Designing a minibinder for a Rhodospirillaceae thioesterase

The target is a thioesterase, or one domain of it, from a Rhodospirillaceae bacterium.

Target sequence: MPEFEEGWIDTVRGTINIDDCDVNGHLNVKSYFGIFCDASDYLTSHLGIYYSDLASEGRGLVSIVNTIRYLDELHDGDRYVVQSAVVRLGGTSIRYVSRLMNVATGSISATSDLTEAHFNLETRKTQPWSDGDRARIGAMVLTLSDEDLAWYAGGR

Starting binder, 64 residues: MSEKTITTFGFFDEDGDYGLVMAEDASAEARELAEKFDEDESISAEEFSALAAEHFDEAREALS

In silico complex, binder last:
């Protein structure tokens, strides 16, 4: 297993399928994006943010930006794990970072730096987190150094 | 292997429908855009898209 650090959770595990690869047997861009979307969906529910609650309350999460860094290829048959953390809770937003790990080598294949807006579907505006959500999610925020944040944001 | 980034950013079109657009090597623009949402001030769907257009040429093209 890849190295665990406090504050990171395993969000997605799987094996690369040939159907998700390009003609060279490398995981394609669409599939990287799909894996990171599954990871962020898992992380949101882990934080106690459930899509059924969002829908019933007329609110949602909409992506502002998601920057994916491609570092090393994954091939048909490779086993992977995604490790994810919430790294910032803004007034009307939330920021997740994820790293897609090759299980056999322990290397990071790609990263995702995703910021989503907390959105009111009726007023069609972003909105603050409730006090309850802020307290609960805020307690789970992983504080990364400025250097590490810049690295996940696409630095170097 | 040379490192590469792809940024996917959101916007609302003229019909009010949410969409995603891709930009290569736009990580700095992504961080600048994301920071606009740090405060408690509500941002409308129109402002959301206008902010995206301020930071990404691809958003300006999608809105025109």
């Amino acid at each position: 297993m890849p190295e665990f650090e406090e504050g990171w959770i395993d969000t997605v595990r799987g094996t690369i399928n040939i159907d998700d690869c390009d003609v060279n047997g490398h995981l394609n861009v669409k599939s990287y994006f799909g894996i990171f979307c599954d990871a962020s969906d898992y992380l949101t529910s882990h934080l106690g943010i459930y899509y059924s609650d969002l829908a019933s309350e007329g609110r949602g999460l909409v992506s502002i930006v998601n920057t994916i860094r491609y570092l090393d290829e994954l091939h048909d048959g490779d086993r992977y794990v995604v490790q994810s953390a919430v790294v910032r809770l803004g007034g009307t937003s939330i920021r997740y970072v994820s790293r897609l790990m090759n299980v056999a080598t322990g290397s990071i294949s790609a990263t995702s730096d995703l910021t989503e807006a907390h959105f009111n579907l009726e007023t069609r505006k972003t909105q603050p987190w409730s006090d309850g959500d802020r307290a609960r999610i805020g307690a789970m925020v992983l504080t990364l150094s400025d250097e590490d944040l810049a690295w996940y944001a696409g630095g170097r | 292997m040379s490192e590469k980034t792809i940024t996917t950013f959101g916007f609302f079109d003229e019909d009010g429908d949410y969409g995603l657009v891709m930009a290569e090597d736009a990580s700095a623009e992504a961080r600048e855009l994301a920071e606009k949402f740090d405060e408690d001030e509500s941002i409308s769907a129109e402002e959301f898209s206008a902010l995206a257009a301020e930071h990404f040429d691809e958003a300006r093209e999608a809105l025109s």

The site comprises the target strand from V62 to Y70, neighbouring strands, and the regions around T92 and T126. All structures and binding outcomes here are computed, and none has been tested experimentally. Every change is in the binder, and each variant is made from and compared with the incumbent, the best design so far.

1. Problem: How does K4Y+G10V fare? Solution: It is expected to reduce affinity. Both strand positions keep their backbone hydrogen bonds, and Y4 adds packing on target Y70. However, binder Y18 loses hold of target V62 and S63, perhaps because valine crowds a spot where glycine needs little room.

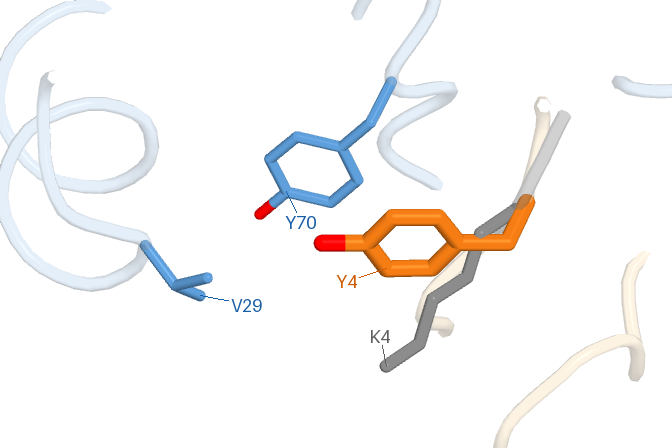
K4Y beside target V29 and Y70, with the old side chain gray, the new one orange and target residues blue. Here and below, any dashes link polar atoms that lie close in one sampled model; only those that persist from model to model count as bonds in the text.

2. Problem: What does E41R+S44N do? Solution: The prediction is essentially unchanged, so the incumbent stays. Loop position 41 only grazes target T92 and T126 with either charge, and N44's added packing on target K125 brings no evident benefit.

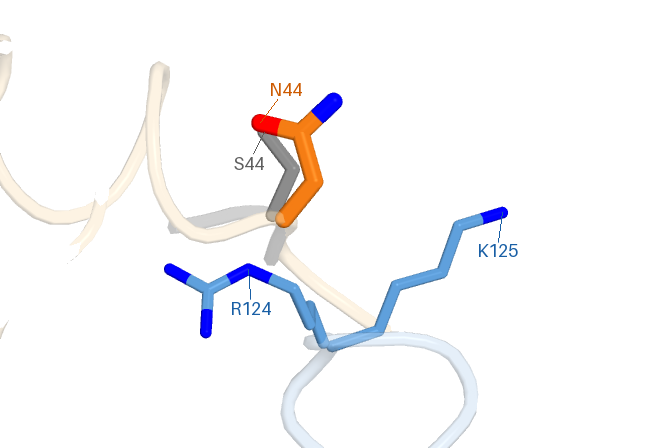
S44N with target R124 and K125.

3. Problem: What follows from A30W+E39G? Solution: A large predicted loss. In the first helix, A30 rests against target V65, whereas tryptophan hardly reaches it. G39 keeps the backbone bond to target T92. Binder T5 and T7 lose strand packing, suggesting that the bulky ring disturbs the fit.

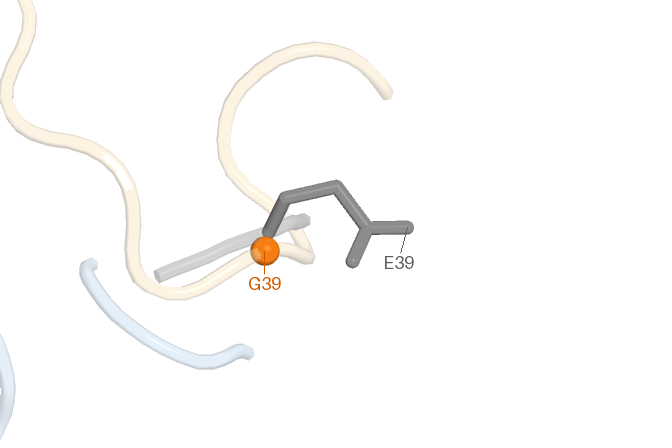
E39G, with no target residue near enough to draw.

4. Problem: How does I6L+A45V compare? Solution: It comes out behind in the prediction. L6 keeps its backbone bond to target I68 but loses packing on target Y70. In the second helix, V45 gains target F119 and R124, while binder F48 leaves target V62. Either change could be responsible.

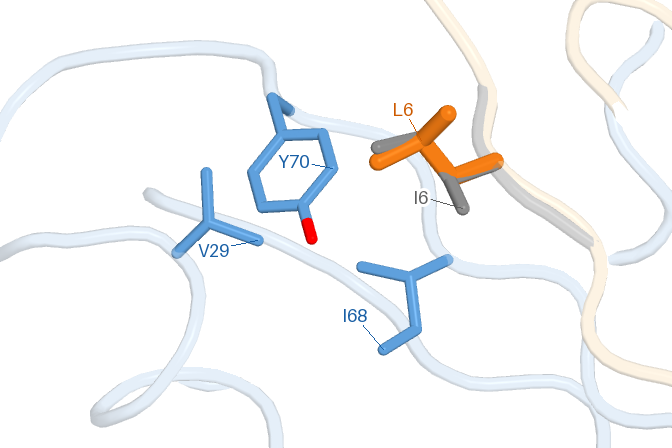
I6L with target V29, I68 and Y70.

5. Problem: What is the effect of E3D+A30R? Solution: Affinity is expected to fall sharply. D3 keeps the salt bridge to target R69 and adds one to target R156. R30 bridges to target D113 but approaches the like charge of target R95, and binder L33 loses target V65. As with tryptophan, position 30 may lack room.

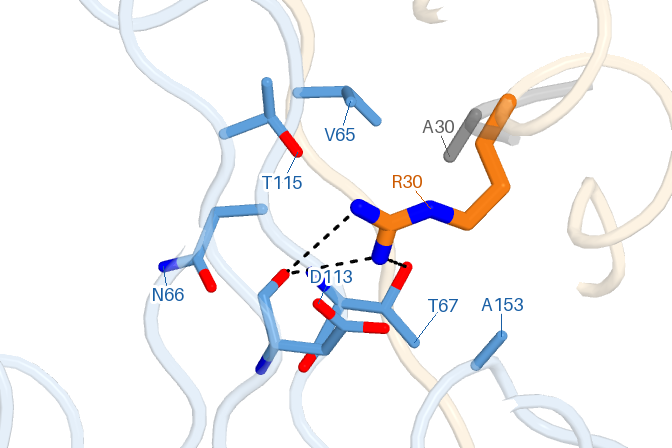
A30R with target V65, T67, D113 and A153.

6. Problem: Where does I6V+T8I stand? Solution: Level by the score, and it is not kept. V6 still packs on target Y70, I8 still packs on target F33, and both backbone bonds survive. These replacements retain beta-branching, which generally suits a strand.

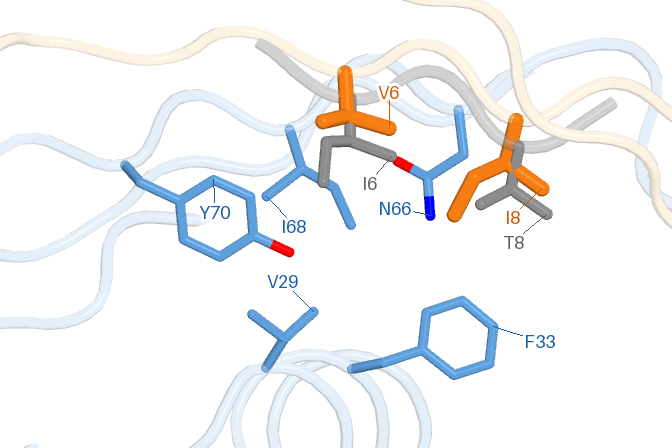
I6V+T8I with target F33, N66, I68 and Y70.

7. Problem: What comes of L20Y+I43P? Solution: A predicted loss. Position 20, in the second strand, gives up its marginal contact with target S63. P43 packs on target T126 and keeps its backbone bonding, but binder G16 and E39 lose bonds to target R124 and T92. Proline may constrain the loop unhelpfully.

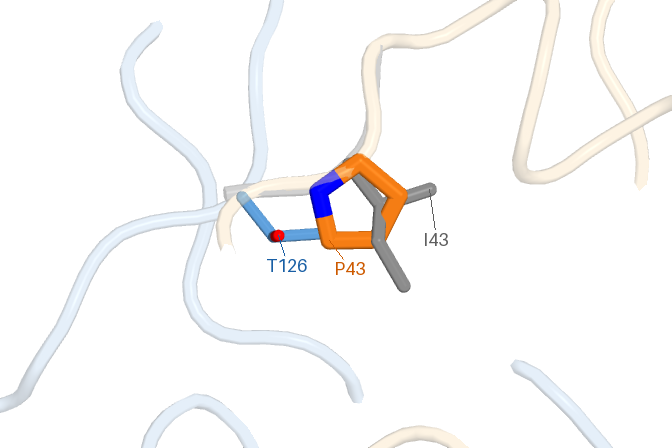
I43P with target T126.

8. Problem: How does R31E+D38L perform? Solution: It is inferior by the score. E31 turns a like-charge encounter with target R95 into a salt bridge. L38 packs more widely but forfeits aspartate's salt bridge to target R88 and backbone bond to target G91. The loop's lost polar anchoring may outweigh the helix's new charge pair.

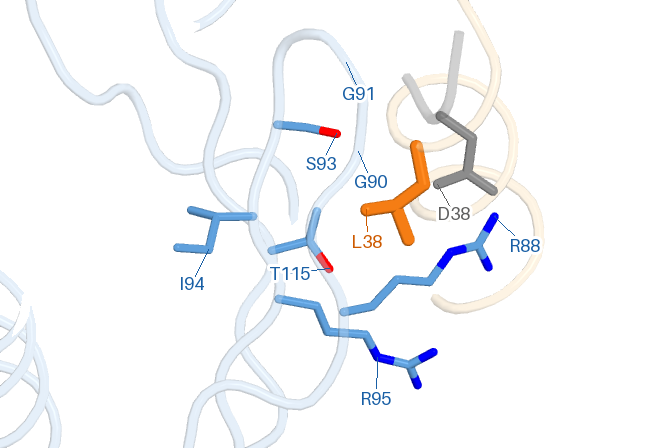
D38L with target R88, G91, S93, R95 and T115.

9. Problem: What happens with E41P+F48Y? Solution: It falls far behind in the prediction. P41 gains a backbone bond to target T126, while binder D38 and E39 lose theirs to target G91 and T92. Y48 bonds to the backbone of target I64 but loses target V62. A stiffened loop or a hydroxyl in a greasy patch could explain the drop.

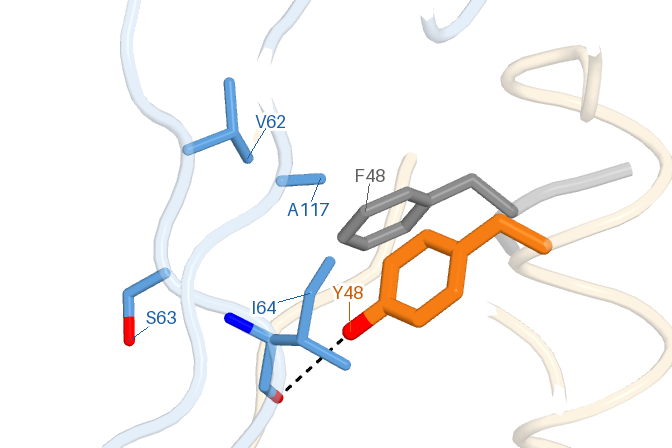
F48Y with target V62, S63, I64 and A117.

10. Problem: How does K4R+L33A turn out? Solution: It is expected to reduce affinity. R4 adds packing on target Y70, but A33 is too short to replace leucine against target I64 and V65. Losing that hydrophobic cover from the first helix is a plausible cause.

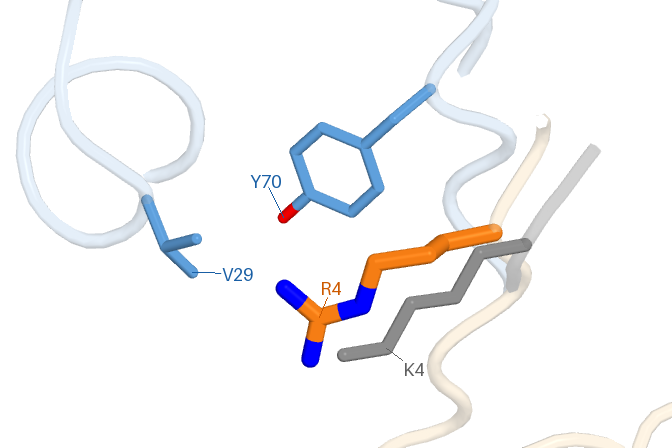
K4R with target V29 and Y70.

11. Problem: What does E39S+S42W bring? Solution: No appreciable predicted change, and it is not adopted. S39 adds hydrogen bonding with target T92. W42 still packs on target K125 but lacks serine's bond to the backbone of target T126. These loop effects may cancel, or both may be minor.

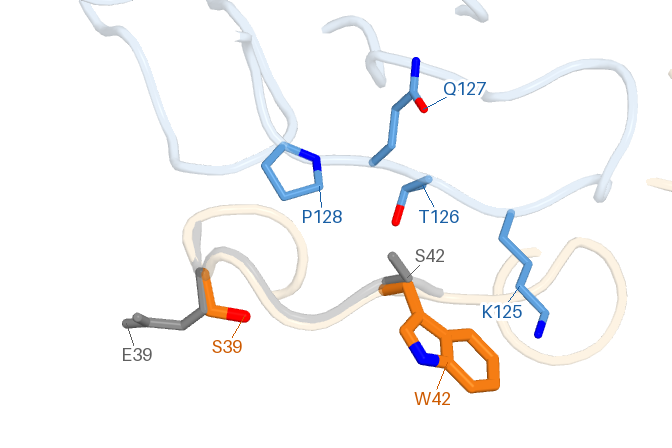
E39S+S42W with target K125, T126, Q127 and P128.

12. Problem: How does L20A+F37I rank? Solution: Behind in the prediction. A20 loses a faint contact with target S63. At the first helix's end, I37 retains target I64 but loses phenylalanine's packing on target T126 and backbone bonding with target T92 and S93. The ring may help seat the adjoining loop, which also loses backbone bonds.

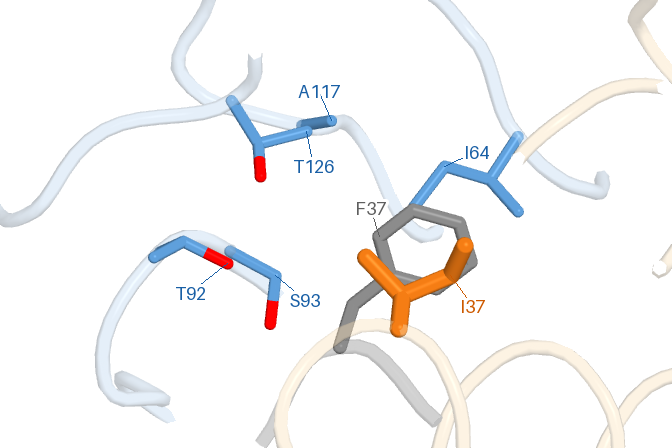
F37I with target I64, T92, S93, A117 and T126.

13. Problem: What results from F12R+F56N? Solution: A large predicted loss. R12, in the first strand, still packs on target F119, but N56, in the second helix, leaves target V65. Replacing aromatics with polar residues probably suits these hydrophobic surfaces poorly and may loosen the binder's core.

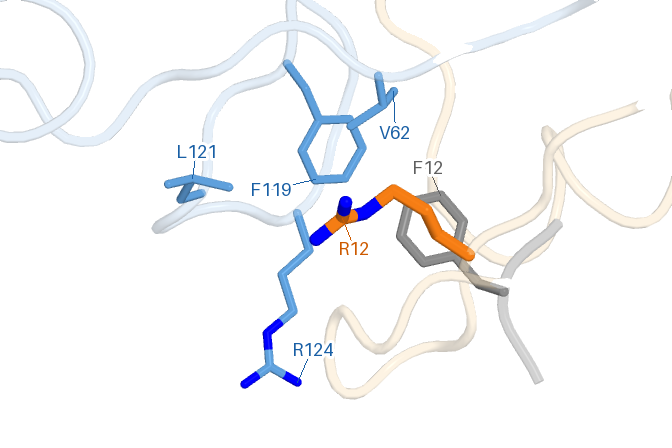
F12R with target V62, F119, L121 and R124.

14. Problem: What does S2K+A52S do? Solution: It is expected to enhance affinity and becomes the incumbent. K2 only brushes target Y70, and position 52 makes no lasting target contact either way. The benefit may be indirect, since binder M1, F9 and F12 gain packing on target Y70, V65 and V62 respectively, although other contacts lapse.

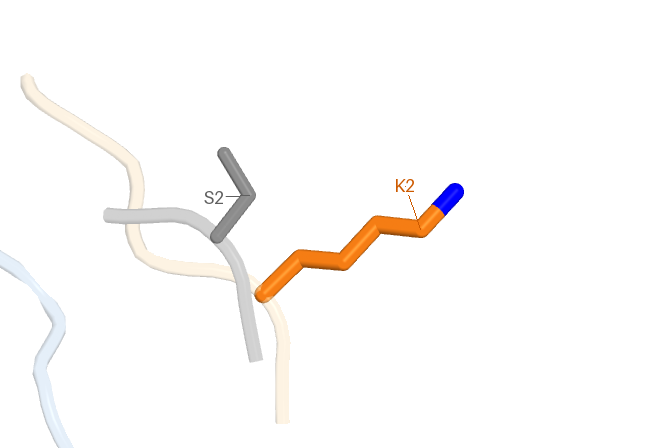
S2K, with no target residue near enough to draw.

15. Problem: How does I6D+E39I fare? Solution: It is far inferior by the score. D6 keeps the strand pairing and hydrogen-bonds to target Y70, but puts a charge where isoleucine and valine fit, probably at a cost in shed water. I39 loses an already tenuous contact with target G91 and T92.

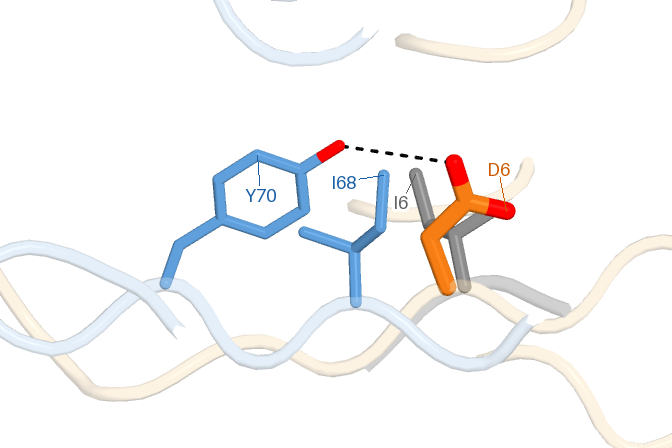
I6D with target I68 and Y70.

16. Problem: What follows from G10K+E41R? Solution: A steep predicted loss. K10 packs on target S63, while binder Y18 loses its bond there, as it does with valine at position 10. R41 remains peripheral and appears in a neutral variant earlier, so crowding by lysine is the likelier cause.

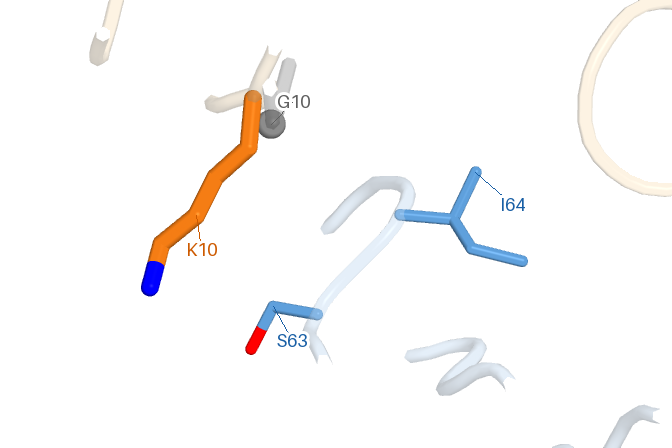
G10K with target S63 and I64.

17. Problem: How does S27G+D57R compare? Solution: It comes out ahead in the prediction and is carried forward. Like serine, G27 in the first helix only skims target T67 and A153, and position 57 has no stable target contact. Binder T7 gains packing on target T67 while binder A45 loses target F119. These contacts do not clearly explain the gain.

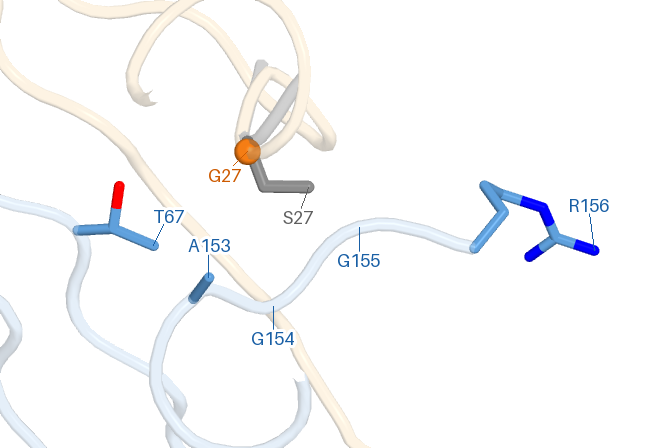
S27G with target T67, A153, G154, G155 and R156.

The best design overall carries S2K+S27G+A52S+D57R and ranks above the start, with a confidently predicted interface.

Final sequence: MKEKTITTFGFFDEDGDYGLVMAEDAGAEARELAEKFDEDESISAEEFSALSAEHFREAREALS

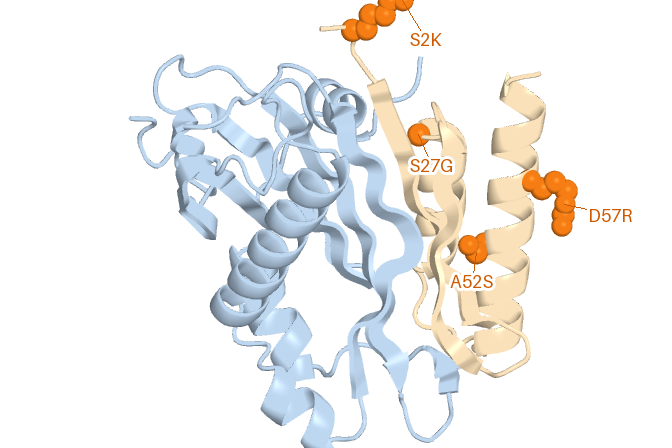
The final complex, with the target pale blue, the binder pale orange and side chains that differ from the start as orange spheres.

What does this target want from a binder? The predictions favor a strand whose positions 4, 6, 8 and 10 pair with the backbone of target Y70, I68, N66 and I64, with isoleucine or valine at 6 and glycine at 10. They favor hydrophobic cover over target V62, I64, V65 and F119, supplied by binder F9, F12, Y18, a small A30, L33, F37 and F48. Around this patch, binder E3, D38 and D40 pair with target R69, R88 and R134, while the backbones of binder I43 and A45 hold target T126 and R124.

The predictions disfavor variants with bulk at 10 or 30, charge at 6, proline at 41 or 43, smaller side chains at 33 or 37, or more polar replacements for the phenylalanines. Because changes come in pairs, these single-position lessons remain inferences. Extra contacts at a changed residue often accompany a predicted loss, while the predicted gains come from peripheral changes that leave the main anchors in place.